# Side-chain changes in a minibinder against a Calditrichota response regulator

A loop proline, followed by a valine and a lysine, marked one edge of the site on the target, a response regulator from Calditrichota. Beside it ran a helix with small and nonpolar side chains set between charged ones. All structures and binding outcomes here were computational estimates, and none was measured.

Target sequence: MRIFICEHDNGRARSMQAILSDYSYKVVTIEKNTDLFKRVNQQKPAVIIINEGFTDAAGIDTLNRLKNDPATRDIPVIFIGRNEKILHYAQSSDHNKLEVVGEPVKIKNLRHYIDRWTTLKSIYLKH

Starting binder sequence: GPKNSPLTAAETERLRQLSIAILDEFFTPPGHPDYAVSAEERRTFRRLARGHLKAKRAGIRLPGASRALVRLFDVAIEVFRRQ

This is the structural model for those sequences.
Amino acid sequence: MRIFICEHDNGRARSMQAILSDYSYKVVTIEKNTDLFKRVNQQKPAVIIINEGFTDAAGIDTLNRLKNDPATRDIPVIFIGRNEKILHYAQSSDHNKLEVVGEPVKIKNLRHYIDRWTTLKSIYLKH
Amino acid sequence: GPKNSPLTAAETERLRQLSIAILDEFFTPPGHPDYAVSAEERRTFRRLARGHLKAKRAGIRLPGASRALVRLFDVAIEVFRRQ
Repeated sequence: MRIFICEHDNGRARSMQAILSDYSYKVVTIEKNTDLFKRVNQQKPAVIIINEGFTDAAGIDTLNRLKNDPATRDIPVIFIGRNEKILHYAQSSDHNKLEVVGEPVKIKNLRHYIDRWTTLKSIYLKH
Repeated sequence: GPKNSPLTAAETERLRQLSIAILDEFFTPPGHPDYAVSAEERRTFRRLARGHLKAKRAGIRLPGASRALVRLFDVAIEVFRRQ
């Protein structure tokens, strides 16, 4: 099971990768949209995590491209940010398989969103 | 083996927990006290991180440490030193 992380800040990307890899997720960090779409066409991930700041604060555009394309719209996305207007826009989009998460967030808590969307073994923490 | 390790299994797990806390604090924008790592936790992290670095230099495997966990410790130490 592979997770793509779209984050431009190297420190943030390395932190997410280190924690999620310790939880046994296979993590690929993505720096550019061209890399994202190339990799998605080669092998679809189980989940894509997008920070709002991806590609110079254009993470919302990446989200919209993924969700407006029939080839990729079924890939679950976790969109993370701190800009209230951007978060509200993303939440209001009515896209399927989208979780909008406001910062601050503990990286370990992203596991709950990731496990919700995967077909592989989810930890049975729910009722 | 574990009997020659600079850290016990409990200390290795404590270092894991503190490493995650350090990285969560770094990931969170500054000024969020709910995510702040305490001075006591920082002192403990520094002490246990020295044990990890000692094990790494000596080629000694920490109890229960996977390659992913060793990587987590290394990233947390790098972030900690930049603060």

In the starting model, binder helices 1 and 3 lay against the target helix from Gly11 to Asp22, while the loop after binder helix 1 reached target Pro104, Val105 and Lys106. Each mutant was made from the best design so far, the current lead, and compared with it.

## 1. p.Leu72His

The change p.Leu72His, in binder helix 3, was predicted to impair binding severely. Leucine had rested against target Ala18, Ile19 and Asp22, whereas the histidine mutant could not be placed reliably. A polar ring was probably a poor match for this largely nonpolar patch.

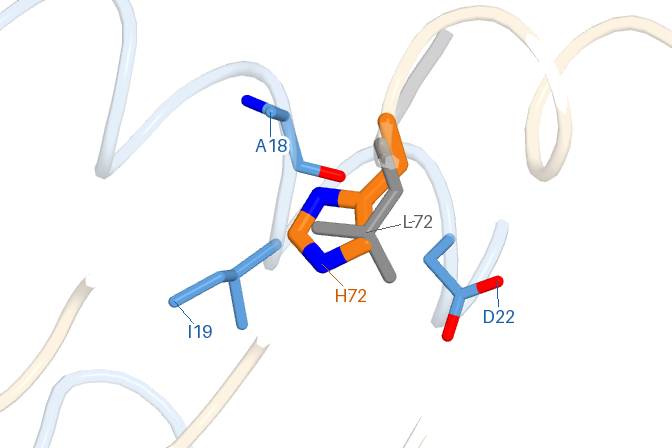
The p.Leu72His mutant laid onto the earlier pose, with the old side chain gray, the new one orange, and target Ala18, Ile19 and Asp22 blue. These views use one predicted model apiece and draw its polar contacts as dashes; the text follows the consensus of the predictions, so the two can differ.

## 2. p.Leu69Pro

The p.Leu69Pro mutant was far inferior by the score. Binder Leu69 had only grazed target Asp22, yet no dependable complex emerged with proline. Proline lacks the amide hydrogen needed for helical hydrogen bonding, so distortion of helix 3 was a likelier cause than the lost contact.

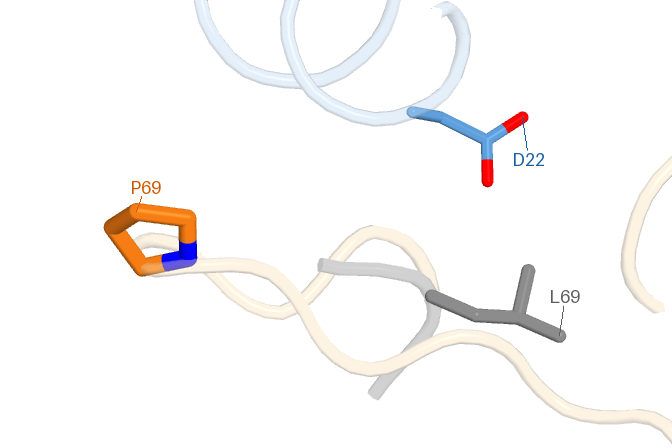
The p.Leu69Pro mutant overlaid on the earlier pose, beside target Asp22.

## 3. p.Arg16Met

In binder helix 1, p.Arg16Met was predicted to impair binding greatly. Arginine had formed a salt bridge with target Asp22, and with methionine the binder's placement became uncertain. Methionine is long and flexible but neutral, which suggested that the positive charge mattered.

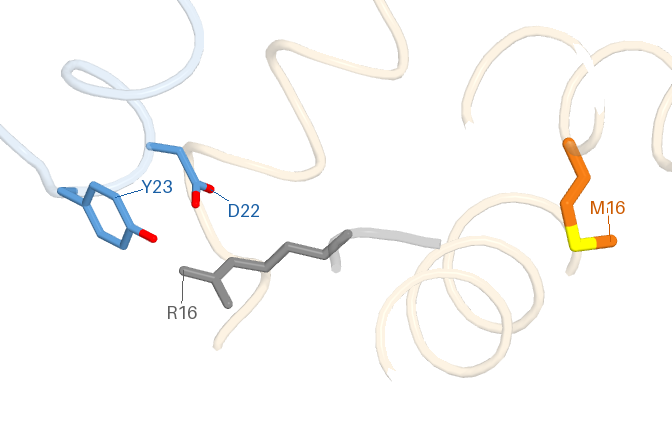
The p.Arg16Met mutant laid onto the earlier pose, near target Asp22 and Tyr23.

## 4. p.His32Asp

By the score, p.His32Asp was far inferior to the current lead. The histidine, in the binder loop, had leaned on target Pro104, and the mutant gave no trustworthy arrangement. Losing a ring against the proline may have mattered in this particular sequence, though that contact alone hardly explained so large a drop.

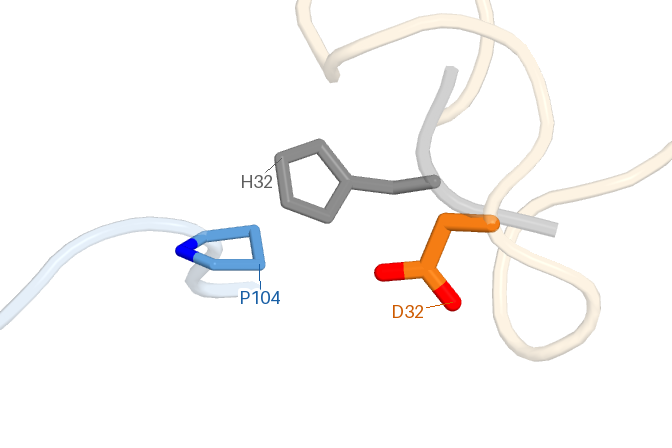
The binder change p.His32Asp next to target Pro104.

## 5. p.Ala68Tyr

The helix 3 change p.Ala68Tyr was predicted to impair binding. Alanine had only brushed target Ser21 and Asp22. Tyrosine settled against Ser21, and binder Pro29 gained contact with target Pro104. These added contacts did not explain the decline, although a large side chain may have fitted poorly at this polar edge.

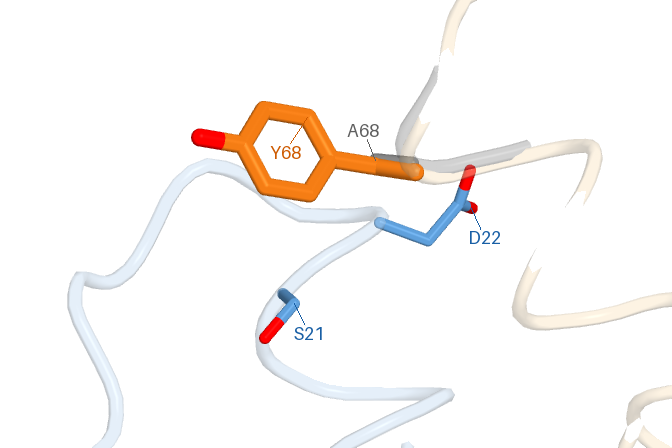
The binder change p.Ala68Tyr with target Ser21 and Asp22.

## 6. p.Glu78Phe

With p.Glu78Phe in helix 3, the binder was far inferior by the score. Glutamate had made a salt bridge with target Arg14, and the mutant had no reliable position on the target. Phenylalanine offered the arginine no countercharge, a plausible reason for the loss.

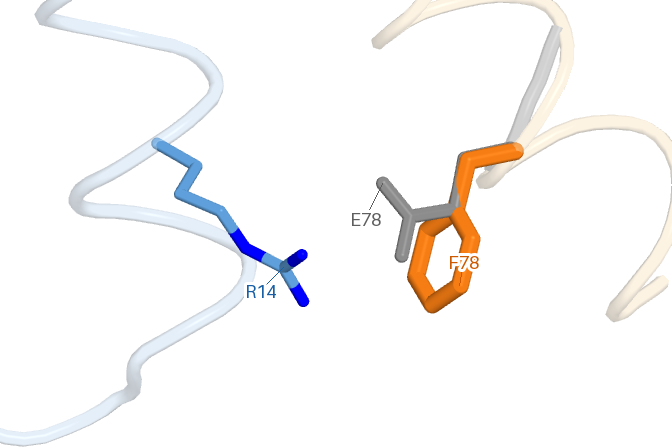
The binder change p.Glu78Phe beside target Arg14.

## 7. p.Glu78Asp

At the same position, p.Glu78Asp was predicted to improve binding, and this mutant became the current lead. Aspartate kept the salt bridge to target Arg14, so the contacts alone did not explain the gain. Being one methylene shorter, it may have held the charge in place with less flexibility to give up.

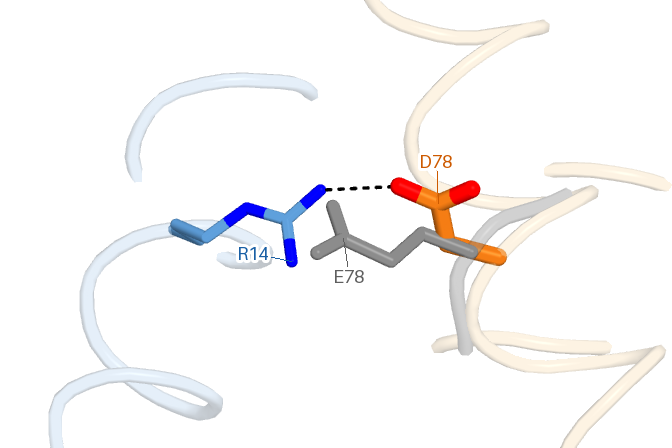
The binder change p.Glu78Asp beside target Arg14.

## 8. p.Tyr35Phe

The loop change p.Tyr35Phe was superior by the score and was carried forward alongside binder Asp78. In the preceding lead, tyrosine had lain across target Pro104, Val105 and Lys106 and hydrogen-bonded to the backbone of Pro104 and Lys106. Phenylalanine kept the packing without those bonds. They may have contributed too little to repay the cost of taking a hydroxyl out of water.

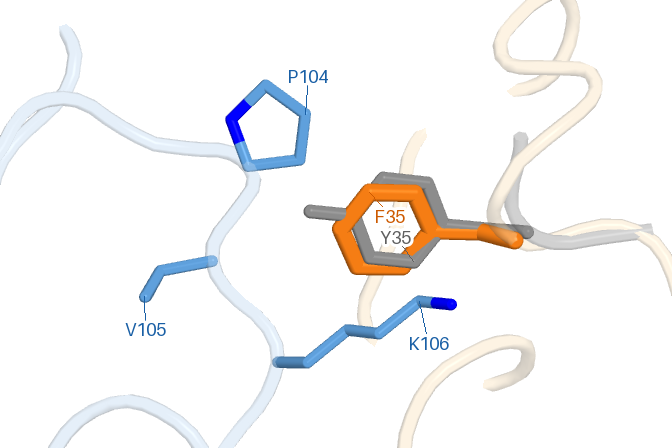
The binder change p.Tyr35Phe with target Pro104, Val105 and Lys106.

## 9. p.Leu23Glu

Introducing p.Leu23Glu into helix 1 was predicted to impair binding sharply. Leucine had covered target Ser15 and Ile19, but glutamate retained only Ile19, and the binder shifted. Binder Arg16, Ile20 and Phe27 lost their packing against target Asp22, Ile19 and Arg12, respectively, while Phe27 picked up target Val105. A charge pressed against the nonpolar isoleucine probably drove the rearrangement.

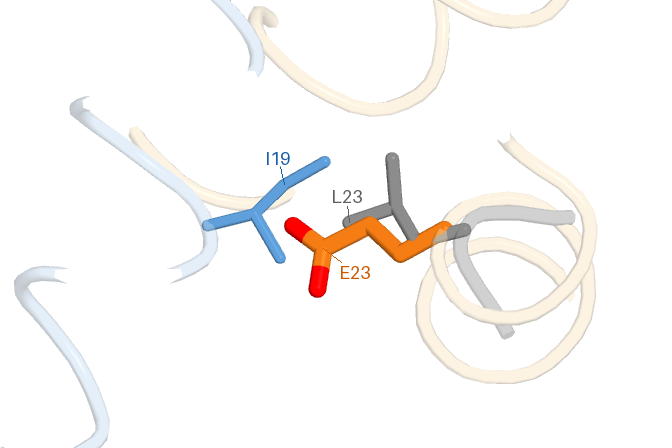
The change p.Leu23Glu near target Ile19, with the old binder laid onto the new pose.

## 10. p.Ala68Gln

The p.Ala68Gln mutant was far inferior by the score. Alanine in the current lead sat against target Ser21, as did glutamine, and binder Phe26 added a contact with target Gly11. Nothing in those contacts accounted for the drop. Taken with the tyrosine result, it suggested that this position suited a small side chain.

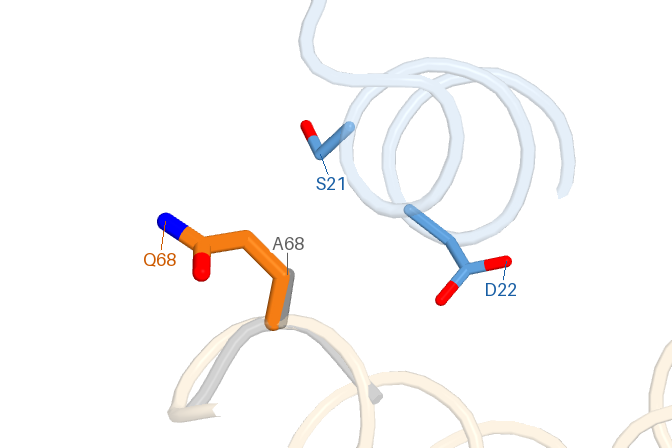
The binder change p.Ala68Gln with target Ser21 and Asp22.

## 11. p.Arg16Ala

The helix 1 change p.Arg16Ala was predicted to impair binding heavily. Arginine had both packed against target Asp22 and paired with its charge, and the alanine mutant yielded no credible complex. A long and a short neutral replacement had now fared alike, strengthening the inference that the salt bridge anchored the binder.

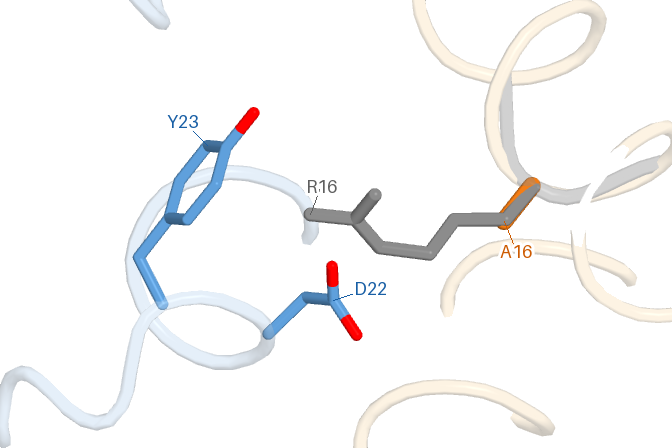
The p.Arg16Ala mutant overlaid on the earlier pose, near target Asp22 and Tyr23.

## 12. p.Phe27Met

At the end of helix 1, p.Phe27Met was predicted to improve binding, and it joined Phe35 and Asp78 in the current lead. In the preceding model, Phe27 had contacted target Gly11, Arg12 and Ser15. Methionine kept Arg12 and Ser15, reached target Met16 and Ile107, and made a backbone hydrogen bond to Arg12. Binder Phe26 took up target Gly11, while binder Asp34 lost a backbone hydrogen bond to target Lys106. The flexible thioether chain may have fitted the nonpolar surface at Met16 and Ile107 more easily than a rigid ring.

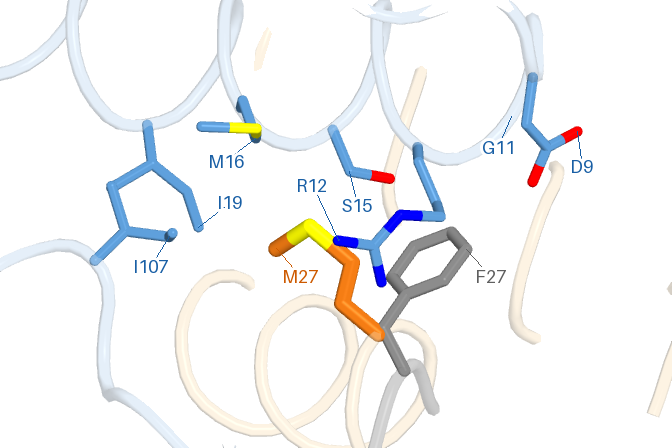
The binder change p.Phe27Met among target residues including Gly11, Arg12, Ser15, Met16 and Ile107.

## 13. p.His32Asp

Repeated on the current lead, p.His32Asp was about level by the score and was not kept. Histidine had rested on target Pro104, which aspartate scarcely reached, and binder Asp34 regained its backbone hydrogen bond to target Lys106. The same change had been very costly in the starting sequence, so the intervening changes may together have made the histidine dispensable.

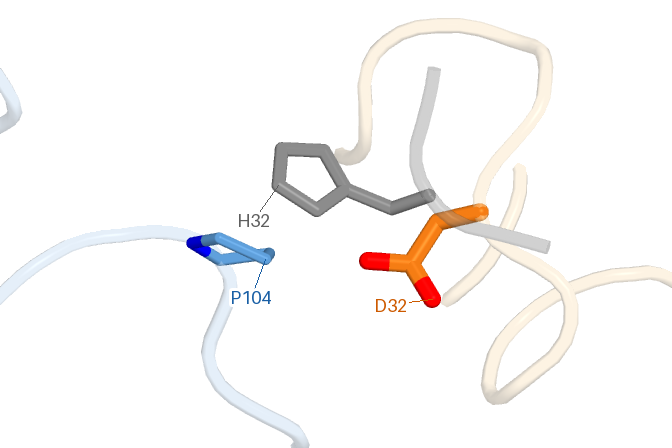
The binder change p.His32Asp next to target Pro104.

## 14. p.Leu23Ser

Predicted binding was essentially unchanged by p.Leu23Ser, and leucine stayed. Serine only skimmed target Ser15 and Ile19, where leucine had packed, while binder Pro29 and Val75 gained contacts with target Glu103 and Ser15, respectively. Tolerance of a small, neutral residue implied that the trouble with glutamate had been its charge more than the absence of leucine.

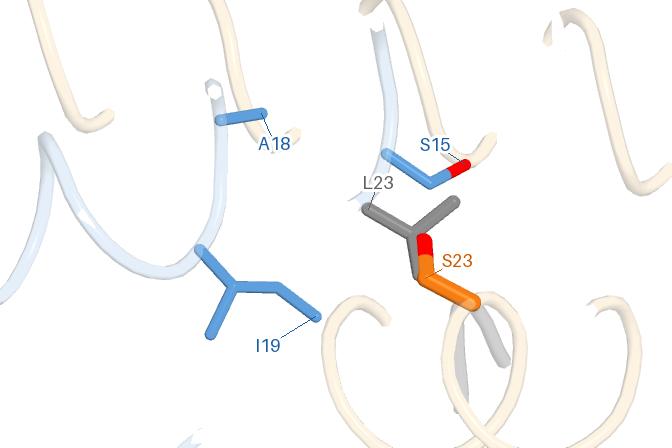
The binder change p.Leu23Ser with target Ser15, Ala18 and Ile19.

## 15. p.Phe26Glu

The helix 1 mutant p.Phe26Glu was comparable by the score and did not replace the current lead. The ring had lain against target Gly11 and Arg12, whereas glutamate found no lasting partner, even with that arginine nearby. Binder Ile20 gained contact with target Tyr23. Either the ring had contributed little or the new contact offset its loss.

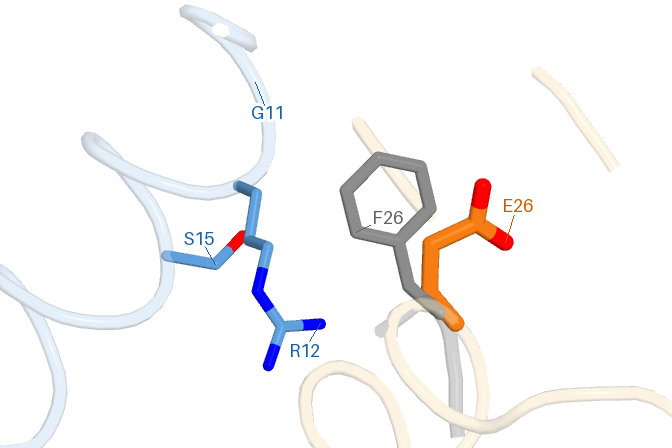
The binder change p.Phe26Glu with target Gly11, Arg12 and Ser15.

## 16. p.Asp34Gln

In the binder loop, p.Asp34Gln was predicted neither to improve nor to impair binding appreciably, and was set aside. Aspartate had lightly touched target Lys106, and glutamine was similarly marginal at target Pro104. Binder Pro29 added contacts with target Glu103 and Pro104. The negative charge appeared unnecessary at this peripheral position.

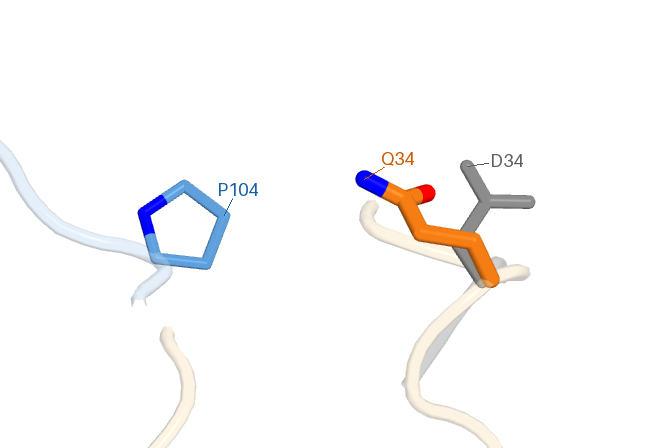
The binder change p.Asp34Gln near target Pro104.

## 17. p.Thr28Ala

The loop change p.Thr28Ala left the score about where it was and was not adopted. Both side chains made only glancing contact with target Pro104. Binder Pro29 traded target Arg82 for Pro104, and binder Asp34 recovered its backbone hydrogen bond to target Lys106. The loop seemed able to exchange minor contacts at little cost.

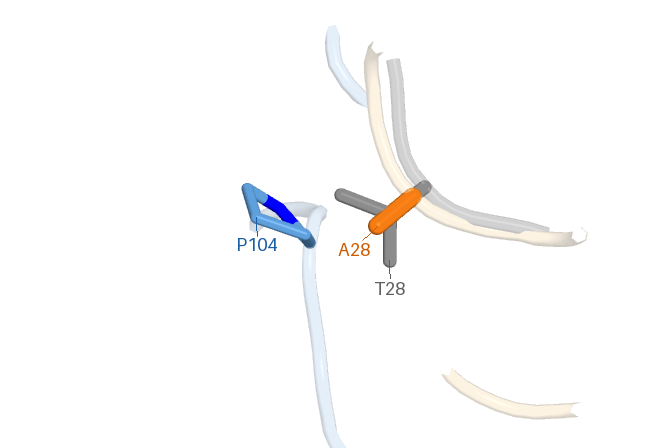
The binder change p.Thr28Ala near target Pro104.

## 18. p.Thr44Glu

By the score, p.Thr44Glu in binder helix 2 was roughly equivalent to the current lead, which was retained. Neither threonine nor glutamate made a persistent contact with the target, so the added charge probably lay too far from the interface to matter.

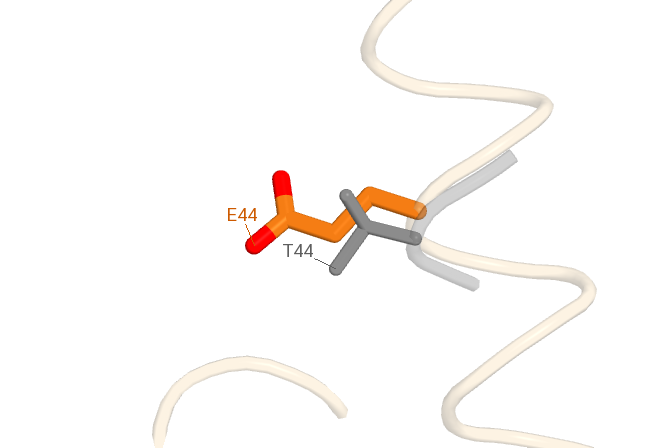
The binder change p.Thr44Glu, with no target residue close enough to be drawn.

## The resulting design

The best design overall was mutant 12, which carried p.Phe27Met, p.Tyr35Phe and p.Glu78Asp. It was far superior to the start by the score, and its interface was predicted with confidence.

Final binder sequence: GPKNSPLTAAETERLRQLSIAILDEFMTPPGHPDFAVSAEERRTFRRLARGHLKAKRAGIRLPGASRALVRLFDVAIDVFRRQ

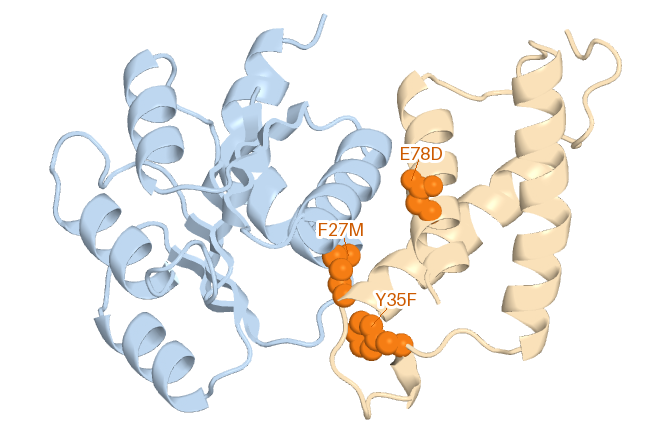
The whole final complex, with the target pale blue, the binder pale orange, and the changed binder side chains Met27, Phe35 and Asp78 as orange spheres.

## What the predictions favored

The predictions favored a nonpolar center flanked by complementary charges. On one side, binder Arg16 paired with target Asp22. On the other, an acid at binder position 78 paired with target Arg14, with aspartate preferred to glutamate. Between them, binder Leu72 covered target Ala18 and Ile19, joined by binder Ile20 and Val75, which were never varied. Methionine was favored over phenylalanine at binder position 27, reaching target Met16 and Ile107, and phenylalanine over tyrosine at position 35, along the target loop from Pro104 to Lys106. Alanine suited binder position 68, opposite target Ser21.

The changes to avoid, by these predictions, were removal of either salt bridge, histidine at binder position 72, glutamate at 23, larger side chains at 68 and proline at 69 within helix 3. Serine at 23 and the single changes tried at 26, 28, 34 and 44 were tolerated without benefit. Aspartate at binder position 32 was tolerated only in the improved sequence, so the predicted cost of a change depended on the rest of the binder.